# Sequential edits to a minibinder for a polyketide cyclase/dehydrase

The target is a polyketide cyclase/dehydrase from Actinomycetota.

Target sequence: MTERIEVQRTIAAAAPDVFAVLCDPQGHVAIDSSGMLQSAEGDPVGGVGDQFVVHMDREALNDFPEFGKYDVTVDITEFERDRLIAWTVLGKIQPPIGHVYGYRLEPTEDGSATVVTSFYDWSNIDPKWREAGIFPILSEGALRATLGILDRTVRRGYPRG

Starting binder, 80 residues: MSERERILERLREAVRRMSDEEMERLYEFFESVFTDPEEARRALEGIIDRFERGEMSPEALAELIDKRKLLRAVVALDSI

Modelled complex:
Amino acid sequence: MTERIEVQRTIAAAAPDVFAVLCDPQGHVAIDSSGMLQSAEGDPVGGVGDQFVVHMDREALNDFPEFGKYDVTVDITEFERDRLIAWTVLGKIQPPIGHVYGYRLEPTEDGSATVVTSFYDWSNIDPKWREAGIFPILSEGALRATLGILDRTVRRGYPRG
Amino acid sequence: MSERERILERLREAVRRMSDEEMERLYEFFESVFTDPEEARRALEGIIDRFERGEMSPEALAELIDKRKLLRAVVALDSI
């Protein structure tokens, strides 16, 4: 059993342009398909160990409004400029969950487009969370939705501040 | 009465057939998963408040506090 899901989309943009959105904290807000990401703070990320803060709102989802507004920290755990970015999330939950989100980029031969893989990996989650049998907490459909918004966002732009 | 005992008493009244052991485990679960125990207590009280206001049925409350559904909701707090 593989504890990882991946979806792909070819985006008609050069890899550096796609990657720039993914390095920008506000880029993650712009492509978010869940509605929980409201705003973000931080400089564009440039390497492993870089972090940024995202302002979250569970109330907007109208499922568990009691969880309210809160912050999480995105912690970059893998980074290869224009090729790979991955992170884990630190926030309200203990022990840290240890699930990993990320994107892998492969430019097409002429460089005019990029094959983008969006992935979610829970193979190294904390044993406390593994026992519940609730993973993955995202579907392939959710990953595809965010990836589709990324495509539009790269091509049409987004608010940066 | 401690704040813990007060919250457990309210939960018992809201879900009348829940055993003392089940209530203790639910409370301990909330406290164990949050970095701030006060936020855990407020979240549990908020759920009880909604039930007491008639904003959810007993069946919805039972489903909400089902361990697997609650765990998914809690884990989703730390996801993007």

All structures and all effects on binding described here come from computational prediction; none has been measured in a laboratory.

## 1. V33D + T35F

Per the model, V33D + T35F appears to compromise binding. V33 lies in the binder's helix 2 and T35 in the loop that follows. The first edit replaces a greasy side chain with a negatively charged one, and the second replaces a small polar side chain with a large aromatic one. Neither the starting design, which serves as the first reference, nor this candidate is predicted in a dependable pose, so there are no contacts to compare at either position. The structures therefore do not explain the result, and the two edits cannot be separated. The starting design remains the reference.

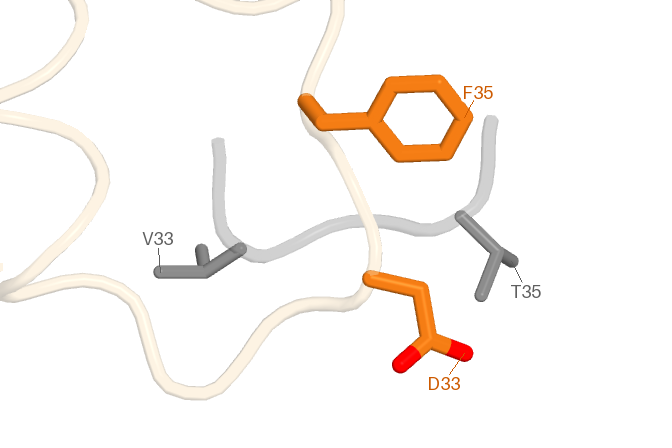
Close-up of V33D and T35F, with the old binder laid onto the new pose, the old side chains in gray and the new ones in orange; no target residue is close enough to be drawn. Throughout, dashed lines are the polar contacts of just the one model drawn; the text counts only contacts that most of the models share.

## 2. A76Q

The candidate evaluated here carries A76Q alone. This binder is predicted to bind more strongly than the running best. Position 76 is in helix 5, the binder's last helix. The reference offers no reliable pose from which to read what A76 does. In the candidate, the Q76 side chain hydrogen-bonds to the backbone of the target's I137, in a loop, and also packs against that residue. A plausible reason is that glutamine has a polar group able to form this bond, whereas alanine has only a methyl group. Because the edit stands alone, the predicted gain belongs to it. A76Q is carried forward into the new reference.

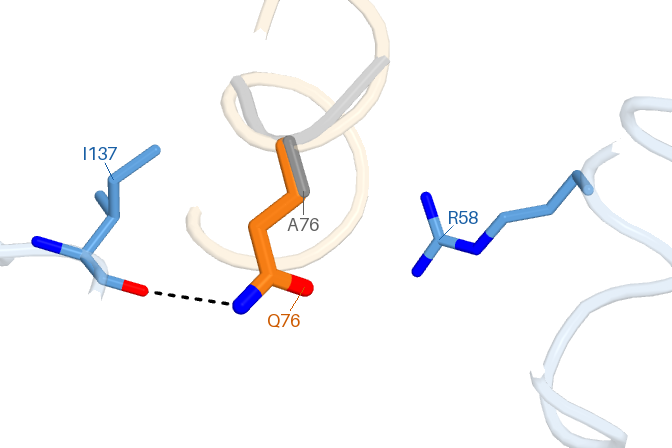
Close-up of A76Q with the target residues R58 and I137.

## 3. R50K + L64M

The thing to know about R50K + L64M is that it is predicted to weaken the interaction with the target by a wide margin. In the reference, R50 in helix 3 forms a salt bridge with the target's E66 and packs against its P65, while L64 in helix 4 packs against the target's F64. The candidate has no trustworthy pose, so the fate of these contacts is unknown. Lysine keeps the positive charge of arginine, so charge alone does not account for the drop; arginine's larger, flatter end group may matter here, though L64M could also contribute. The reference is unchanged.

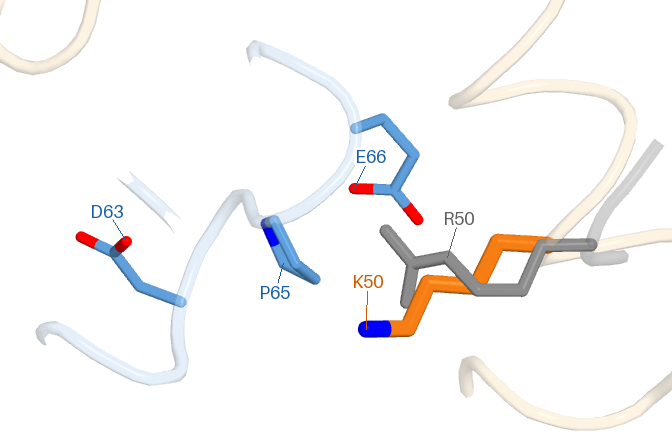
Close-up of R50K with the target residues D63, P65 and E66.

## 4. S32A + R68H

Per the model, S32A + R68H appears to compromise binding. S32, near the end of helix 2, makes a hydrogen bond from its backbone to the target's Q94. R68, in helix 5, uses its side chain to hydrogen-bond to the backbone of the target's G133. Once both edits are in place, the pose can no longer be relied on. Alanine still has a backbone that could bond to Q94, so the lost serine side chain does not obviously explain the result. Histidine is shorter than arginine and may reach the G133 loop less well, but this is tentative, and the edits were tested only as a pair. The reference stands.

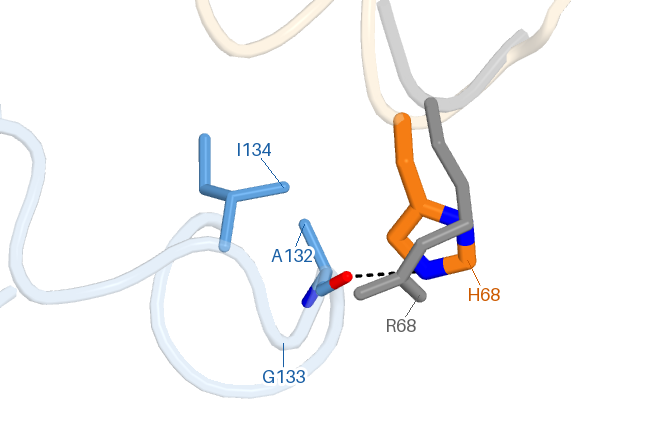
Close-up of R68H with the target residues A132, G133 and I134.

## 5. R50H + I80V

The candidate evaluated here carries R50H + I80V. This binder is predicted to bind far more weakly than the running best. R50 again starts from its salt bridge with the target's E66 and its packing on P65. I80, the binder's last residue, sits among the target's L37, V54, V72, V74, W87 and V89, a largely greasy patch. No dependable pose emerges for the candidate. Histidine is shorter than arginine and often uncharged, so it may serve E66 poorly. Valine is only slightly smaller than isoleucine and just as greasy, yet the pair alone cannot show which edit does the damage. Neither edit is kept.

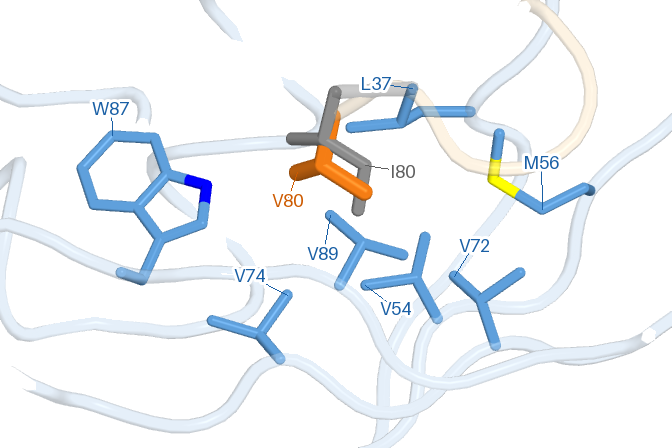
Close-up of I80V with the target residues L37, V54, M56, V72, V74, W87 and V89.

## 6. T35S + L77A

The thing to know about T35S + L77A is that it is predicted to weaken the interaction with the target. T35 pairs backbone to backbone with the target's K92 and packs against it. L77, toward the end of helix 5, packs against the target's R58, F67, Y70, K92 and I93, and its backbone hydrogen-bonds to Y70. The candidate's pose is too uncertain to show what survives. Alanine is probably too small to fill the space leucine occupies among so many neighbors. Serine is also slightly smaller than threonine, so its share of the loss remains open. The reference does not change.

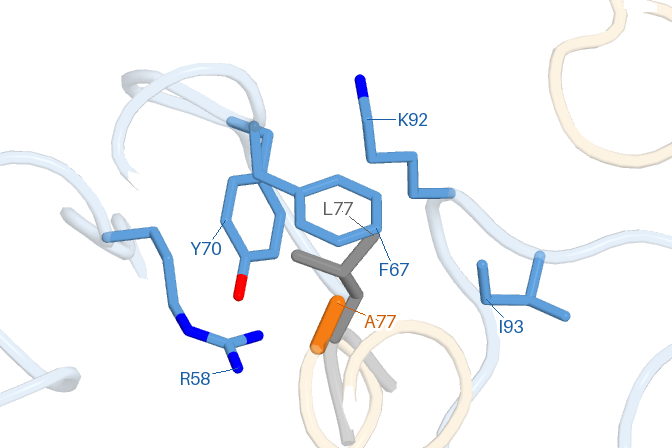
Close-up of L77A with the target residues R58, F67, Y70, K92 and I93.

## 7. T35I + R68K

Per the model, T35I + R68K appears to boost binding. I35 keeps the backbone pairing with the target's K92 and the packing against it, and now also touches I93 and Q94. K68 gives up the side-chain hydrogen bond that R68 made to the backbone of G133 and packs against I134 instead. Elsewhere, F30 loses its contact with the target's F67, and L77 loses those with R58 and I93. The larger, greasier isoleucine covering more of the K92 to Q94 stretch is a reasonable explanation, but the pair was not split. Both edits enter the new reference.

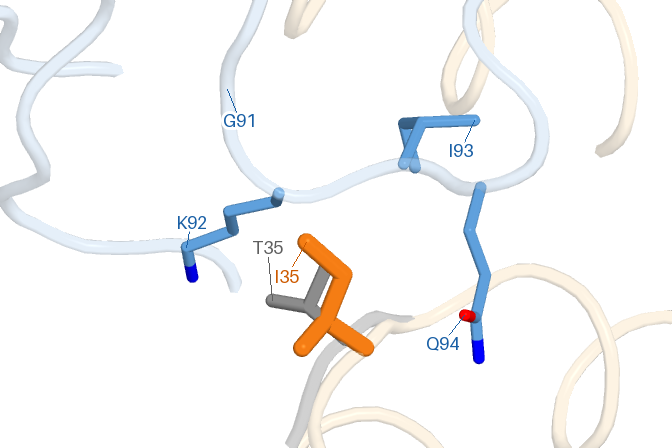
Close-up of T35I with the target residues G91, K92, I93 and Q94.

## 8. F29A + F34L

The candidate evaluated here carries F29A + F34L. This binder is predicted to bind far more weakly than the running best. F29, in helix 2, packs against the target's K128. F34, in the loop after that helix, packs against K92, and its backbone hydrogen-bonds to Q94. The candidate yields no pose firm enough to show replacements for these contacts. Both edits remove an aromatic ring that lies against a lysine, and the loss of that broad surface is a likely cause. How much each ring matters cannot be told from the pair. The reference is retained.

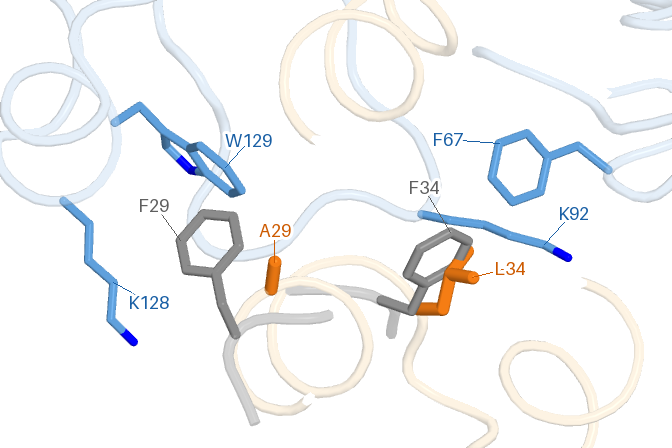
Close-up of F34L and F29A with the target residues F67, K92, K128 and W129.

## 9. F34I + L77Y

The thing to know about F34I + L77Y is that it is predicted to weaken the interaction with the target severely. F34 starts with the same contacts to K92 and Q94 as before. L77 now packs against the target's F67 and Y70, with its backbone still bonded to Y70. Neither new side chain can be placed with confidence. Isoleucine, like leucine, lacks the aromatic ring of F34, while tyrosine is much bulkier than leucine and may not fit beside F67 and Y70. Either change could be responsible. The reference stays in place.

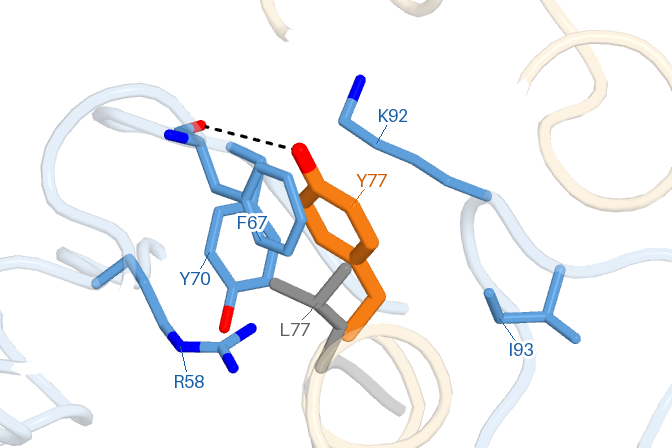
Close-up of L77Y with the target residues R58, F67, Y70, K92 and I93.

## 10. K69T + L77M

Per the model, K69T + L77M appears to boost binding. K69, in helix 5, has no stable contact with the target, and T69 gains only a glancing one with F64. M77 keeps the packing on F67 and Y70 and the backbone bond to Y70, and adds packing on K92. Around them, F30 touches F67, E39 touches K92 and I80 touches V54. Methionine is long and flexible, which may let it cover K92 without giving up its other neighbors. The contribution of K69T is not isolated. Both edits are carried forward.

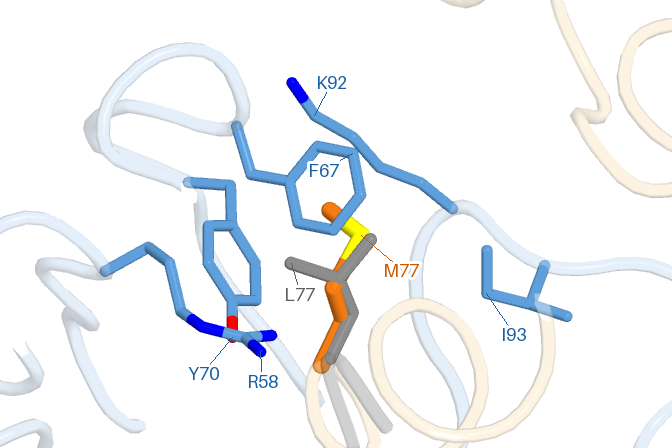
Close-up of L77M with the target residues R58, F67, Y70, K92 and I93.

## 11. A43Q + D78Y

The candidate evaluated here carries A43Q + D78Y. This binder is predicted to bind far more weakly than the running best. Position 43, in helix 3, packs against the target's F67 before and after. At position 78, in the final loop, aspartate packs on V89, G91 and I93 and bonds through its side chain to the backbone of G91. Tyrosine reaches more residues, adding V72, L90 and I97, and bonds to the backbones of K92 and I93. The local count thus rises while the prediction falls. Contacts lost elsewhere, including S32 to Q94 and E39 to K92, suggest that the bulky tyrosine may disturb its surroundings. The reference is kept.

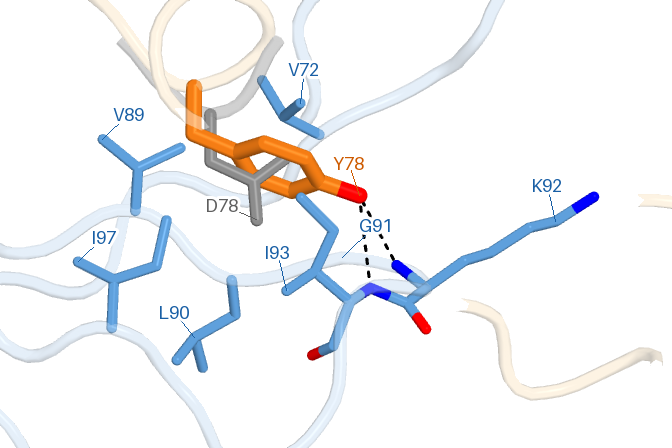
Close-up of D78Y with the target residues V72, V89, L90, G91, K92, I93 and I97.

## 12. L71Y + R72E

The thing to know about L71Y + R72E is that it is predicted to weaken the interaction with the target. Both positions are in helix 5. L71 packs against the target's I134, and Y71 extends that packing to W129 and A132. R72 packs against I134 and hydrogen-bonds through its side chain to that residue's backbone; E72 keeps the packing but loses the bond. F30 also loses its contact with F67. The missing hydrogen bond is the likelier reason, since tyrosine only adds contacts, but the edits were not tried apart. The reference remains as it was.

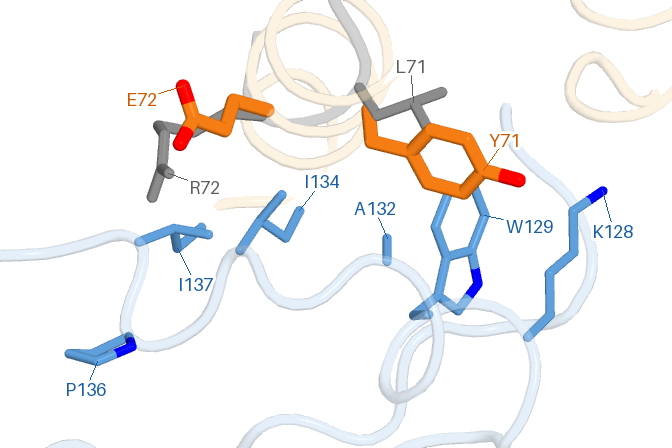
Close-up of L71Y and R72E with the target residues K128, W129, A132, I134, P136 and I137.

## 13. R50L + S79N

Per the model, R50L + S79N appears to compromise binding heavily. R50 still holds its salt bridge with the target's E66 and its packing on P65. S79, in the final loop, hydrogen-bonds through its side chain to the target's Y101. The candidate has no reliable pose, so neither new side chain can be described at the interface. Leucine is uncharged and cannot form the salt bridge, which offers a simple explanation, although S79N may add to the loss. The reference is not replaced.

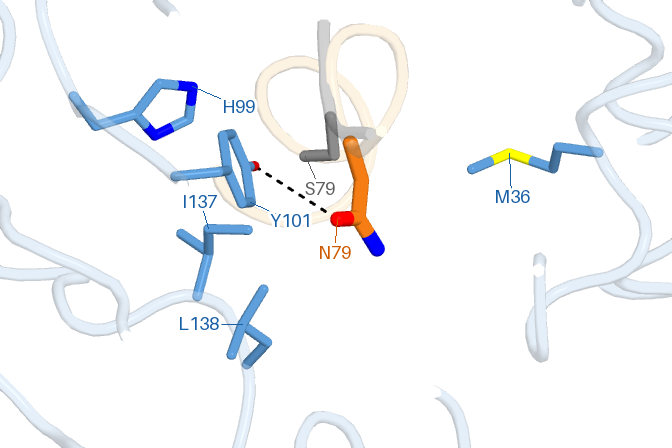
Close-up of S79N with the target residues M36, H99, Y101, I137 and L138.

## 14. I80V

The candidate evaluated here carries I80V alone. This binder is predicted to bind more strongly than the running best. I80 packs against L37, V54, V72, V74 and V89 of the target. V80 keeps only V74 and V89, but its backbone gains a hydrogen bond to W87. Q76 also packs on I137 again, while D78 loses its bond to the backbone of G91. The smaller valine may let the chain end settle closer to W87. With no second edit present, the predicted gain is due to I80V, which joins the reference.

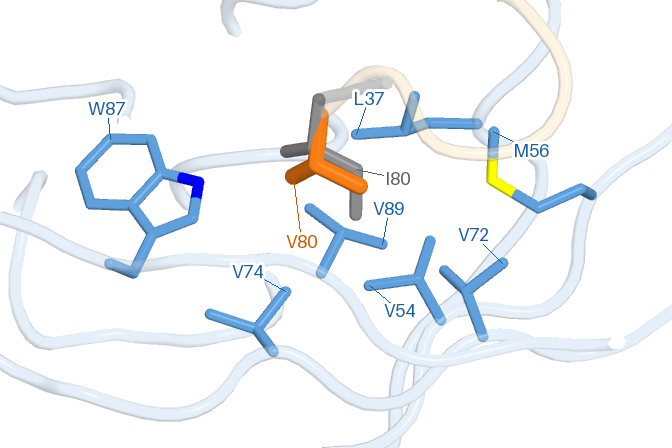
Close-up of I80V with the target residues L37, V54, M56, V72, V74, W87 and V89.

## 15. R17E + V75A

The thing to know about R17E + V75A is that it is predicted to strengthen the interaction with the target. Position 17, in a loop, has no stable contact with either residue. V75, in helix 5, packs against the target's I97, W129, I134, F135 and I137; A75 keeps only I137. Meanwhile F29 gains W129 and A132, and the backbone of I47 bonds to E66. K68 loses I134, Q76 loses a hydrogen bond to R58, and D78 loses I97. The smaller alanine may leave room for F29 to engage the helix, but R17E is not ruled out as a contributor. Both edits are carried forward.

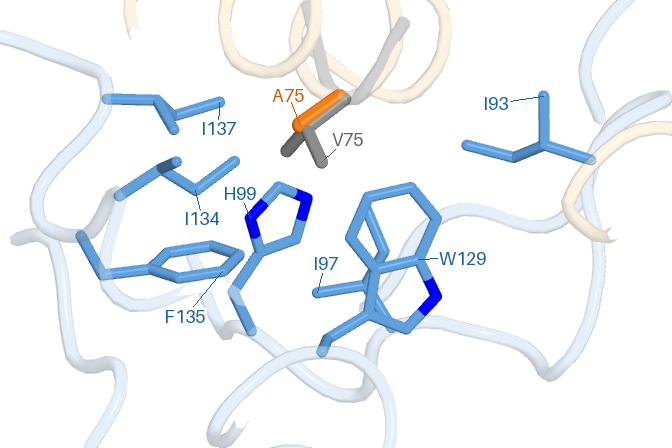
Close-up of V75A with the target residues I93, I97, H99, W129, I134, F135 and I137.

## 16. A43V + D78Y

Per the model, A43V + D78Y appears to compromise binding heavily. V43 keeps the packing on the target's F67 and adds E66. Y78 again gathers contacts, now with V72, L90, G91 and I97 as well as V89 and I93, and bonds to the backbones of G91, K92 and I93. Yet F29 loses W129 and A132, and S32 loses its backbone bond to Q94. As before, a large side chain at 78 may upset contacts elsewhere, though the paired edit prevents certainty. The reference is unchanged.

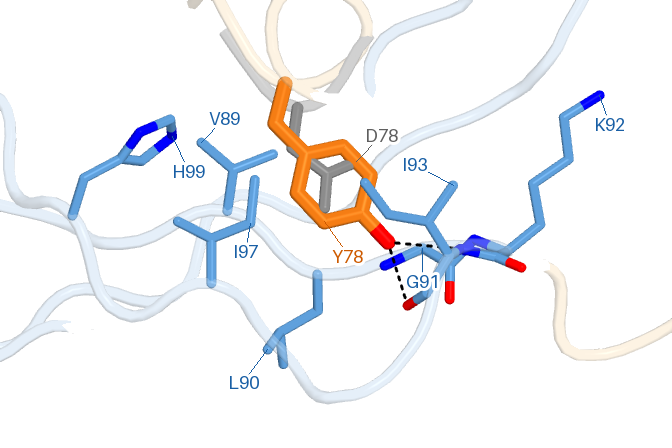
Close-up of D78Y with the target residues V89, L90, G91, K92, I93, I97 and H99.

## The final design

The overall best is candidate 15, which combines A76Q, T35I, R68K, K69T, L77M, I80V, R17E and V75A. It is predicted to bind far better than the starting design, and its modelled interface is confident.

Final binder sequence: MSERERILERLREAVREMSDEEMERLYEFFESVFIDPEEARRALEGIIDRFERGEMSPEALAELIDKKTLLRAVAQMDSV

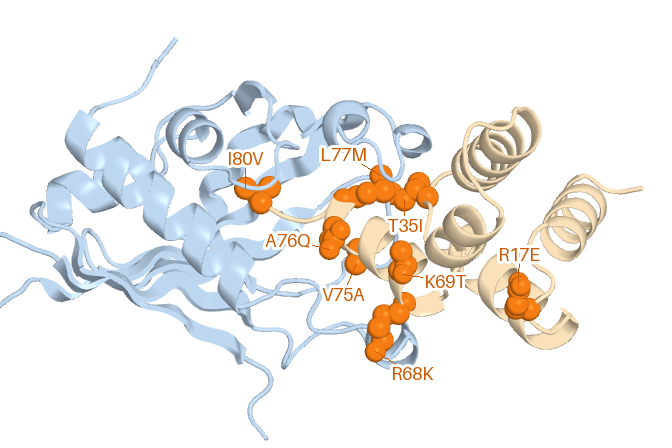
The whole final complex, with the target in pale blue, the binder in pale orange and the side chains that differ from the start shown as orange spheres.

## What this target wants from a binder

The predictions favor an arginine at position 50, facing the target's E66 and P65. Lysine, histidine and leucine all coincide with large predicted losses there, each alongside another edit, so a positive charge by itself does not seem to be enough.

Around the target's K92 to Q94 stretch, they favor an aromatic residue at 34 and a greasy, medium-sized one at 35. Leucine and isoleucine at 34 both appear in much weaker candidates, though never alone. F29 and V33 lie against K128 and W129 in the final model, which suggests keeping both greasy.

Along helix 5, position 77 seems to need a long, flexible, greasy side chain beside F67, Y70 and K92: methionine appears in a stronger candidate, alanine and tyrosine in weaker ones. Glutamine at 76 is favored for its bond to the backbone of I137, and valine at 80 for its place beside V74 and V89; these two gains rest on single edits. Alanine at 75 is compatible with the best design, and R72 is worth keeping for its bond to the backbone of I134.

The predictions advise most clearly against tyrosine at 78, which gains local contacts in both of its candidates while predicted binding drops sharply. More contacts at one position do not guarantee a better predicted interface.